# Side-chain swaps in a nanobody against an XRE family regulator

The target was an XRE family transcriptional regulator from Gammaproteobacteria.

Target sequence: MIRFRLKELIVEKEFREQRKITLLEIAEKTGVNRSSLSKMQNPANRHSTTTQAIDSLCRYFRCQVGDLMVYIDDDQIELFNERDDE

Starting nanobody, numbered sequentially along the chain: QVQLVESGGALVQPGGSLRLSCAASGFRYPPLLMRWYRQAPGKEREWVAGMLSRDGYESYEDSVKGRFTISRDDARNTVYLQMNSLKPEDTAVYYCNVLSVRYYWGQGTQVTVSS

Here is the predicted structure of the unmutated complex.
Amino acid sequence: MIRFRLKELIVEKEFREQRKITLLEIAEKTGVNRSSLSKMQNPANRHSTTTQAIDSLCRYFRCQVGDLMVYIDDDQIELFNERDDE
Amino acid sequence: QVQLVESGGALVQPGGSLRLSCAASGFRYPPLLMRWYRQAPGKEREWVAGMLSRDGYESYEDSVKGRFTISRDDARNTVYLQMNSLKPEDTAVYYCNVLSVRYYWGQGTQVTVSS
Repeated sequence: MIRFRLKELIVEKEFREQRKITLLEIAEKTGVNRSSLSKMQNPANRHSTTTQAIDSLCRYFRCQVGDLMVYIDDDQIELFNERDDE
Repeated sequence: QVQLVESGGALVQPGGSLRLSCAASGFRYPPLLMRWYRQAPGKEREWVAGMLSRDGYESYEDSVKGRFTISRDDARNTVYLQMNSLKPEDTAVYYCNVLSVRYYWGQGTQVTVSS
């Protein structure tokens, strides 16, 4: 399944810019609605999106598509869920 | 299983130098953000330095700028902190912190700067 690395990209941008970045800001700057951004953070939602949304997010984060999205095997999903206590 | 092992902590005189190492293993995905934190007795843990893996962007806490340098050796999966011009105020346990799919912490290494 496809996992969006939105949380990771937010962390990178927060570190580089030394400020908090909210889903609201991302939605305003990219035109991707906040509901879609929220759904992207959980692979179990299997969120469907458009190439325009991907283009806008890559432009905002100044990243490649592979930085934003990765394919993972279904058996790897539990690693991200069970070890998300940090 | 991800493991981070810090080393290189020692007792040094003021003005001395140390290089800390953080050996990383067990990552399925490349690290994204590598940081050093420190915690002095009776104080909260504070950020010291960090580096983004994607482009090598470095940032430092103001009190260590010009004295400390973060670096990495991708072949050895190791992150370094070069500490120069050490002061008694740098005395702390230093921790390696790495973000990959989640945050990972090392056990820490003690640095003591005392005359």

All structures and binding outcomes here were computed, and none was measured.

## Tyr29→Met, Leu52→Arg and Tyr103→His

Against the target, the variant with Tyr29→Met, Leu52→Arg and Tyr103→His was predicted to perform far worse than the starting design. Binder Tyr29 in CDR1 had rested on target Phe80, Leu52 in CDR2 on target Glu12 and Phe15, and Tyr103 in CDR3 had only grazed target Val11. The variant could not be placed reliably on the target, so its contacts offered no explanation.

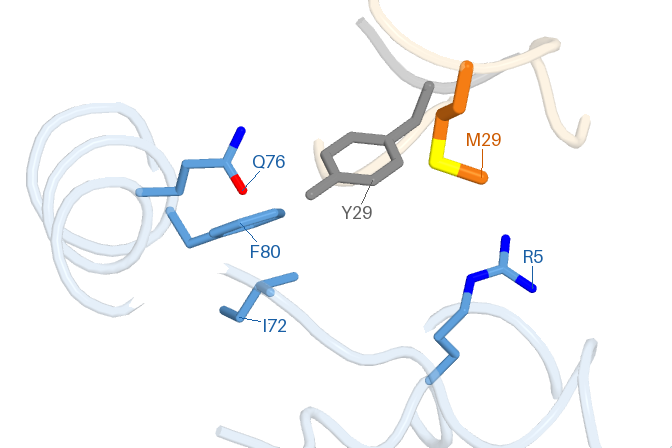
Tyr29→Met laid onto the earlier pose near target Ile72, Gln76 and Phe80, with the old side chain gray, the new one orange and target residues blue. The close-ups each come from a single predicted structure, whose polar contacts are dashed; some don't hold up in repeat predictions, and the text doesn't count them.

## Arg28→Ile and Val101→Leu

Scoring Arg28→Ile with Val101→Leu suggested better predicted binding, and this became the running best. In CDR3, Val101 had leaned on target Phe80. The longer leucine also reached target Arg3, Arg5, Val70 and Ile72, and its backbone hydrogen-bonded to Arg3. In CDR1, position 28 traded packing against target Leu79 for light contact with Gln76 and Phe80.

Elsewhere, binder Arg54 gained a salt bridge to target Asp67, and binder Tyr29 a hydrogen bond to the backbone of target Tyr71. Fuller coverage of a partly hydrophobic patch may have helped, though neither swap was tested alone.

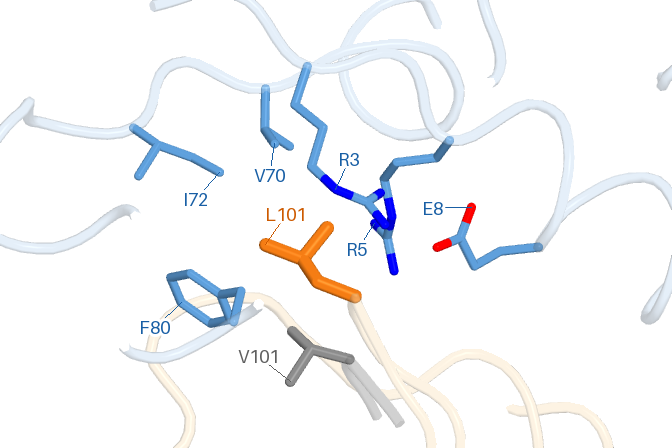
Val101→Leu among target Arg3, Arg5, Val70, Ile72 and Phe80.

## Arg102→Val and Tyr104→Gln

Arg102→Val with Tyr104→Gln appeared to impair modelled binding. In CDR3, Arg102 had lain against target Phe80 and the like-charged Arg83, whereas valine met target Phe80 and Glu82. Binder position 104 lost its faint touch on Phe80. Removing a repulsion was evidently not enough, perhaps because binder Tyr29 also lost its hold on target Tyr71 and Ile72.

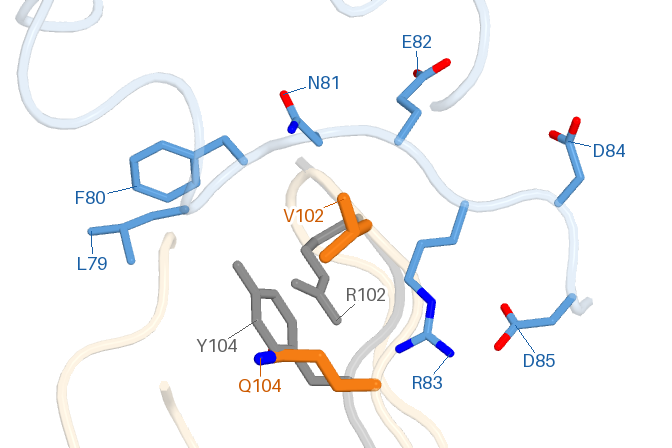
Arg102→Val and Tyr104→Gln beside target Phe80, Glu82 and Arg83.

## Leu101→Asp and Tyr103→His

The predicted affinity of the Leu101→Asp, Tyr103→His variant came out far behind the running best. Aspartate lost the leucine's packing and backbone hydrogen bond and merely brushed target Arg83. Binder His103 made no lasting contact, though the tyrosine had made little. A carboxylate is costly to bury, which may explain its absence from the patch leucine had covered.

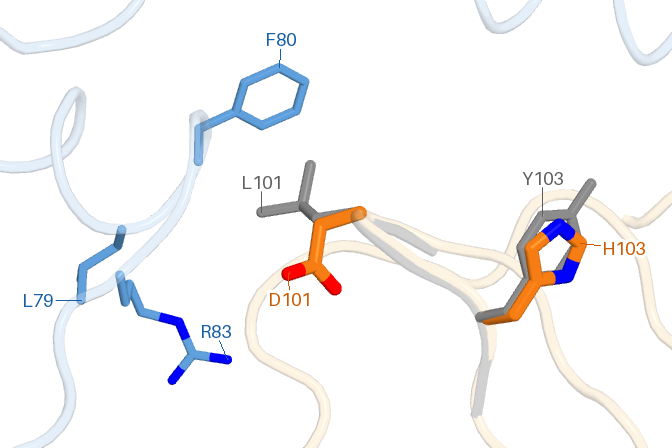
Leu101→Asp and Tyr103→His near target Leu79, Phe80 and Arg83, with the old binder laid onto the new pose.

## Asp55→Ala

The Asp55→Ala variant was predicted to perform far worse than the running best. In CDR2, Asp55 had formed a salt bridge with target Arg16, which alanine cannot do, and no dependable binding pose emerged. Since this swap came alone, it pointed to that charge pair as a likely anchor.

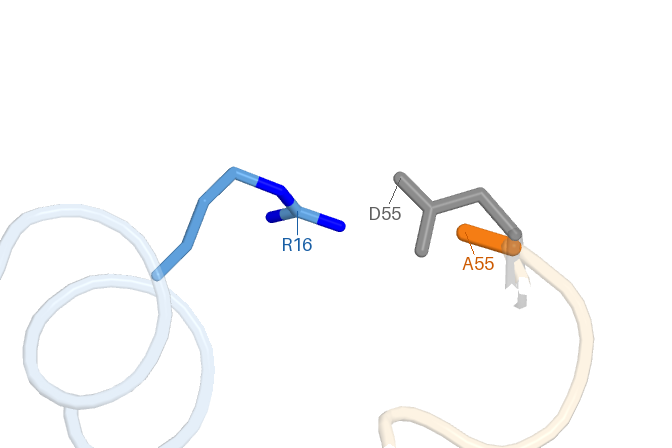
Asp55→Ala laid onto the earlier pose beside target Arg16.

## Tyr29→Trp, Leu101→Glu and Arg102→Trp

Scoring Tyr29→Trp, Leu101→Glu and Arg102→Trp suggested much poorer computed binding. Binder Tyr29 had packed against target Val70, Ile72 and Phe80, but tryptophan found no steady partner. Binder Glu101 gave up the leucine's contacts and sat near the like charge of target Glu8, while binder Trp102 only skimmed target Arg83. Lost packing and repulsion could both have contributed.

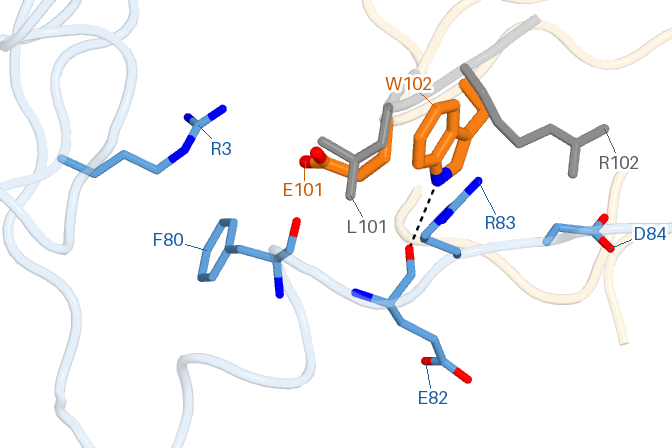
Leu101→Glu and Arg102→Trp near target Arg3, Phe80 and Arg83, with the old binder laid onto the new pose.

## Tyr57→Asp

Tyr57→Asp appeared to weaken predicted binding. This CDR2 tyrosine had lain against target Phe15 and Arg16, and aspartate hardly reached either. The binder's framework Trp47 also lost contact with Phe15. An acid near an arginine might look attractive, but the ring's broad packing surface seemed to be worth more.

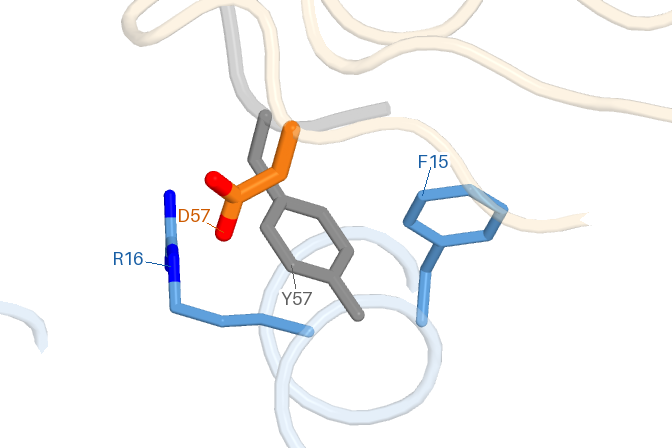
Tyr57→Asp beside target Phe15 and Arg16.

## Leu52→Thr

The computed affinity of the Leu52→Thr variant came out ahead, making it the running best. Threonine met the same target residues as leucine: Glu12, Phe15 and Arg16. Binder Leu32 gained contact with target Leu9, while binder Tyr29 lost target Ile72. A smaller, more polar side chain may have suited this partly charged spot, but the contacts did not clearly explain the gain.

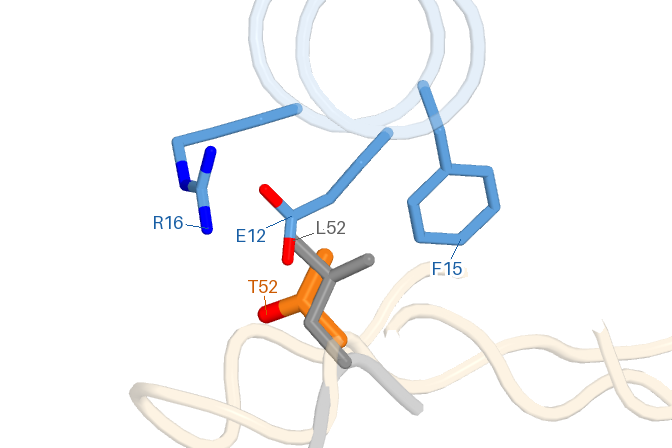
Leu52→Thr against target Glu12, Phe15 and Arg16.

## Leu33→Ser and Gly50→Gln

Against the target, the Leu33→Ser, Gly50→Gln variant was predicted to do far worse than the running best. In CDR1, Leu33 had packed against target Phe15, which Gly50 in CDR2 only grazed. Both new side chains hydrogen-bonded to target Glu12, and glutamine also met Phe15. However, the nanobody shifted, and its Thr52 came away from both target residues. The new polar bonds apparently did not repay the disturbed fit.

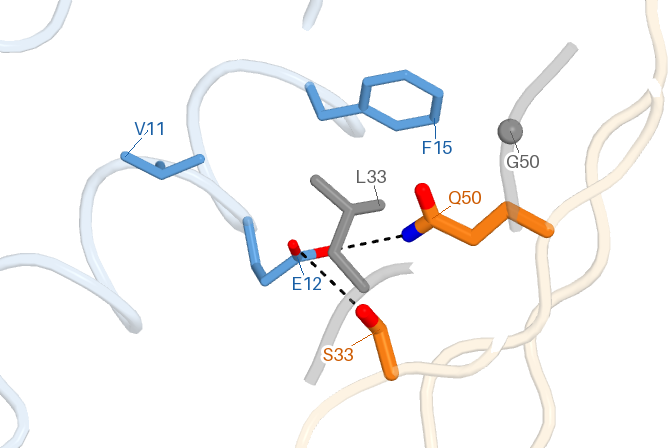
Leu33→Ser and Gly50→Gln near target Val11, Glu12 and Phe15.

## Thr52→Met, Asp55→Gln and Leu101→Tyr

Scoring Thr52→Met, Asp55→Gln and Leu101→Tyr pointed to much poorer predicted binding. Methionine kept only target Glu12, glutamine lost the salt bridge to target Arg16, and tyrosine settled against target Phe80, Arg83 and Asp84. The pose moved, also breaking the bridge from binder Arg54 to target Glu12. This fitted the earlier sensitivity at Asp55, although any of the swaps could have contributed.

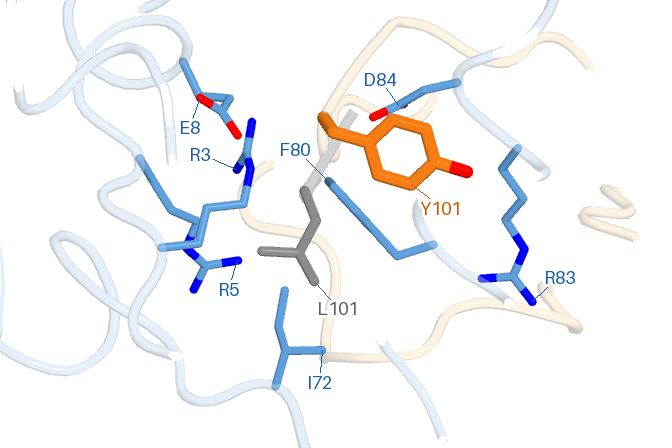
Leu101→Tyr with target Arg3, Arg5, Phe80, Arg83 and Asp84.

## Leu33→Thr, Thr52→Asp and Leu99→Phe

Together, Leu33→Thr, Thr52→Asp and Leu99→Phe appeared to impair modelled binding severely. All the old residues had faced one target helix, with binder Leu33 on Phe15, Thr52 on Glu12, Phe15 and Arg16, and CDR3's Leu99 on Glu8 and Val11. No trustworthy pose resulted, so repulsion between the new aspartate and target Glu12 remained only a guess.

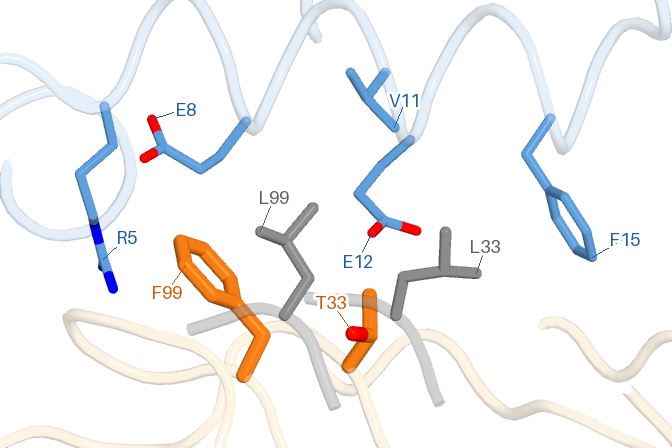
Leu99→Phe and Leu33→Thr near target Glu8, Val11, Glu12 and Phe15.

## Leu33→Phe

The predicted affinity of the Leu33→Phe variant fell far behind the running best. Phenylalanine kept target Phe15 and added Val11, while neighbouring binder Leu32 lost target Glu12. Those modest changes did not account for so large a drop, though the ring may have been too bulky for this site.

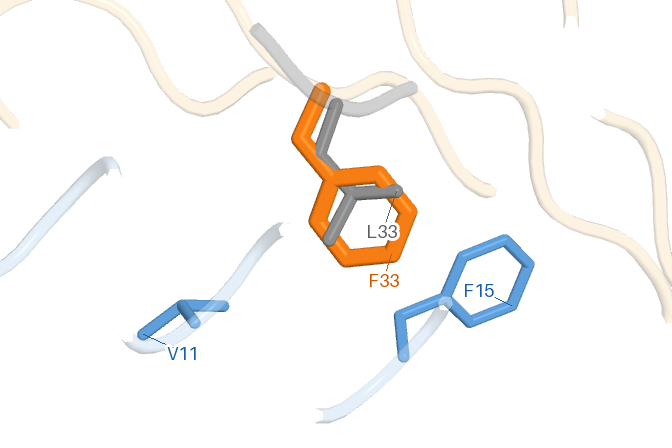
Leu33→Phe beside target Val11 and Phe15.

## Gly50→Leu, Asp55→Tyr and Leu101→Gln

The variant with Gly50→Leu, Asp55→Tyr and Leu101→Gln was predicted to perform far worse than the running best. It added bulk where glycine had grazed target Phe15, removed the acid paired with target Arg16, and put a polar amide where leucine had met target Val70 and Phe80. Its placement was too uncertain to read new contacts, but losing binder Asp55 was again a suspect.

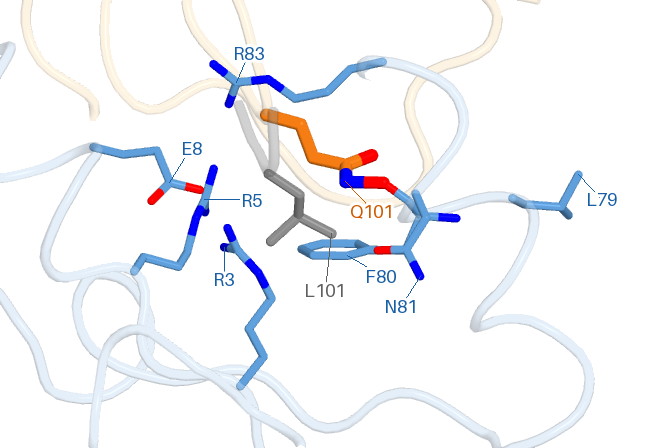
Leu101→Gln near target Arg3, Arg5, Glu8 and Phe80.

## Ser53→Thr, Ser59→Ala and Leu101→Gly

Scoring Ser53→Thr, Ser59→Ala and Leu101→Gly suggested better predicted binding, and all three swaps were carried forward. In CDR2, position 53 had no stable target contact before or after, and position 59 stayed against target Phe15. Binder Gly101 gave up the leucine's packing, and its backbone hydrogen-bonded to target Glu8 instead of Arg3.

Binder Tyr29 also gained a hydrogen bond to Glu8, and binder Leu99 reached target Lys7, while binder Arg102 left target Phe80 and Glu82. Glycine's flexibility may have let CDR3 settle differently, but its contribution was not isolated.

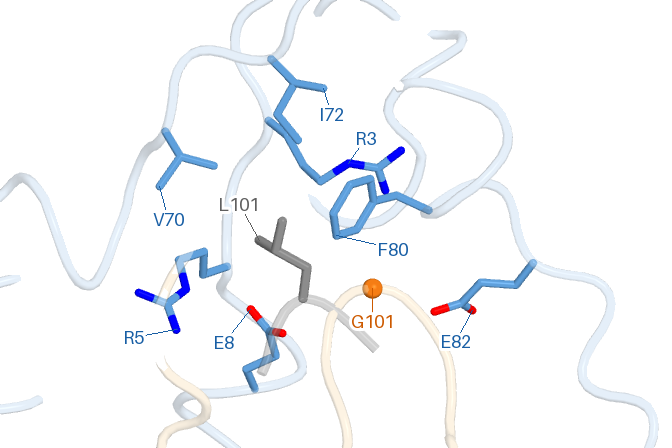
Leu101→Gly among target Arg3, Arg5, Glu8, Val70 and Phe80.

## Tyr57→Pro and Gly101→Ala

Tyr57→Pro with Gly101→Ala appeared to impair computed binding greatly. Proline kept target Arg16 but lost Phe15, and alanine touched target Phe80 without glycine's hydrogen bond to Glu8. The salt bridges from binder Asp55 to target Arg16 and from binder Arg54 to target Asp67 also disappeared. Proline's constrained backbone may have distorted CDR2, although the alanine could have mattered too.

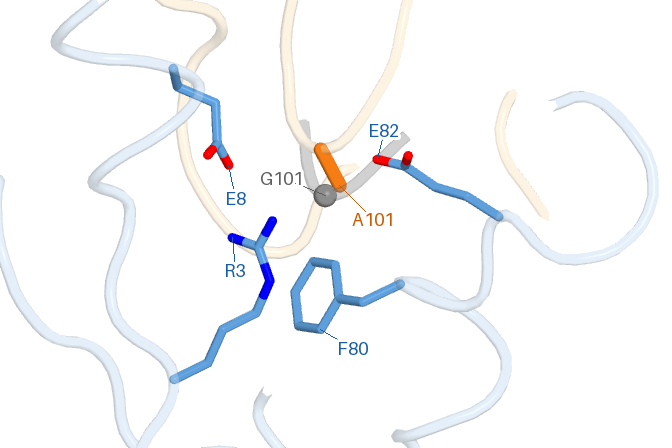
Gly101→Ala near target Arg3, Glu8, Phe80 and Glu82.

## Arg35→Lys

Set against the running best, the predicted affinity of the Arg35→Lys variant came out about even, and the swap was not kept. In CDR1, Arg35 had only brushed target Val11, whereas lysine lay against target Phe15. Binder Leu33 gained target Val11, and binder Gly101 a backbone hydrogen bond to target Arg3. The charge was conserved, and the added contacts brought no evident benefit.

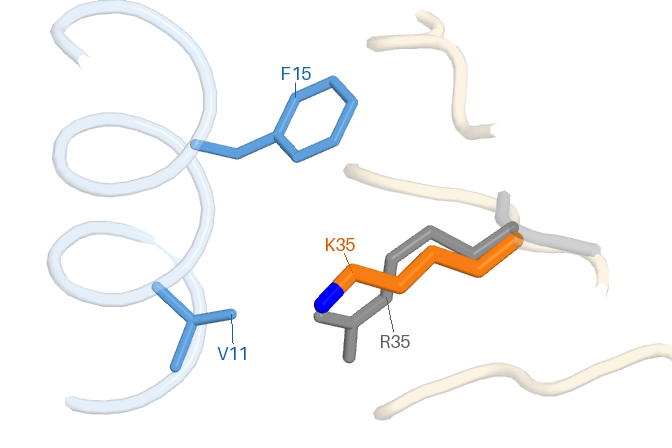
Arg35→Lys beside target Val11 and Phe15.

## The final design

The overall best carried Arg28→Ile, Leu52→Thr, Ser53→Thr, Ser59→Ala and Val101→Gly, the last by way of leucine. It was predicted to bind far better than the starting nanobody, with a confidently modelled interface.

Final sequence: QVQLVESGGALVQPGGSLRLSCAASGFIYPPLLMRWYRQAPGKEREWVAGMTTRDGYEAYEDSVKGRFTISRDDARNTVYLQMNSLKPEDTAVYYCNVLSGRYYWGQGTQVTVSS

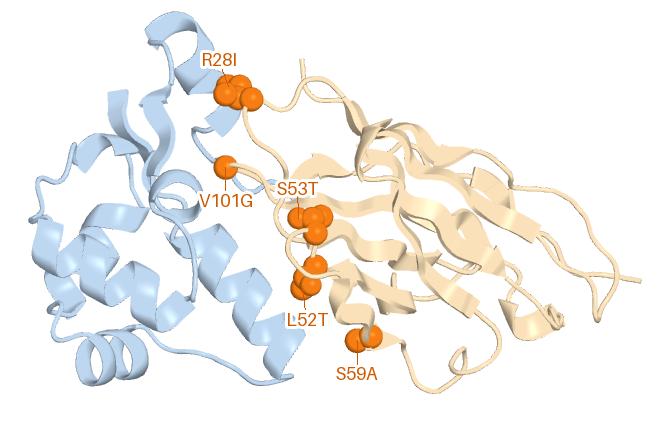
The whole final complex, with the target pale blue, the binder pale orange and side chains that differ from the start as orange spheres.

## What this target wants from a binder

The predictions favored a snug fit around target Phe15, supplied by binder Leu33, Trp47, Thr52, Tyr57 and Ala59. Single swaps supported leucine over phenylalanine at 33, threonine over leucine at 52, and tyrosine over aspartate at 57. They also supported an acid at 55 to pair with target Arg16. Binder Arg54 bridged to target Glu12 and Asp67, though it was never varied.

Around target Glu8, the favored design used packing from binder Leu32 and Leu99, with hydrogen bonds from binder Tyr29 and the Gly101 backbone. Its Ile28 and Tyr29 covered target Phe80. At binder position 101, leucine and glycine each featured in a predicted gain, while aspartate, glutamate, glutamine, tyrosine and alanine appeared only in large losses, always alongside other swaps.

Above all, the predictions argued against removing binder Asp55, giving up the ring at 57 or enlarging Leu33. More tentatively, they disfavored polar residues at 33, bulk at 50, and charge at 52 or 101.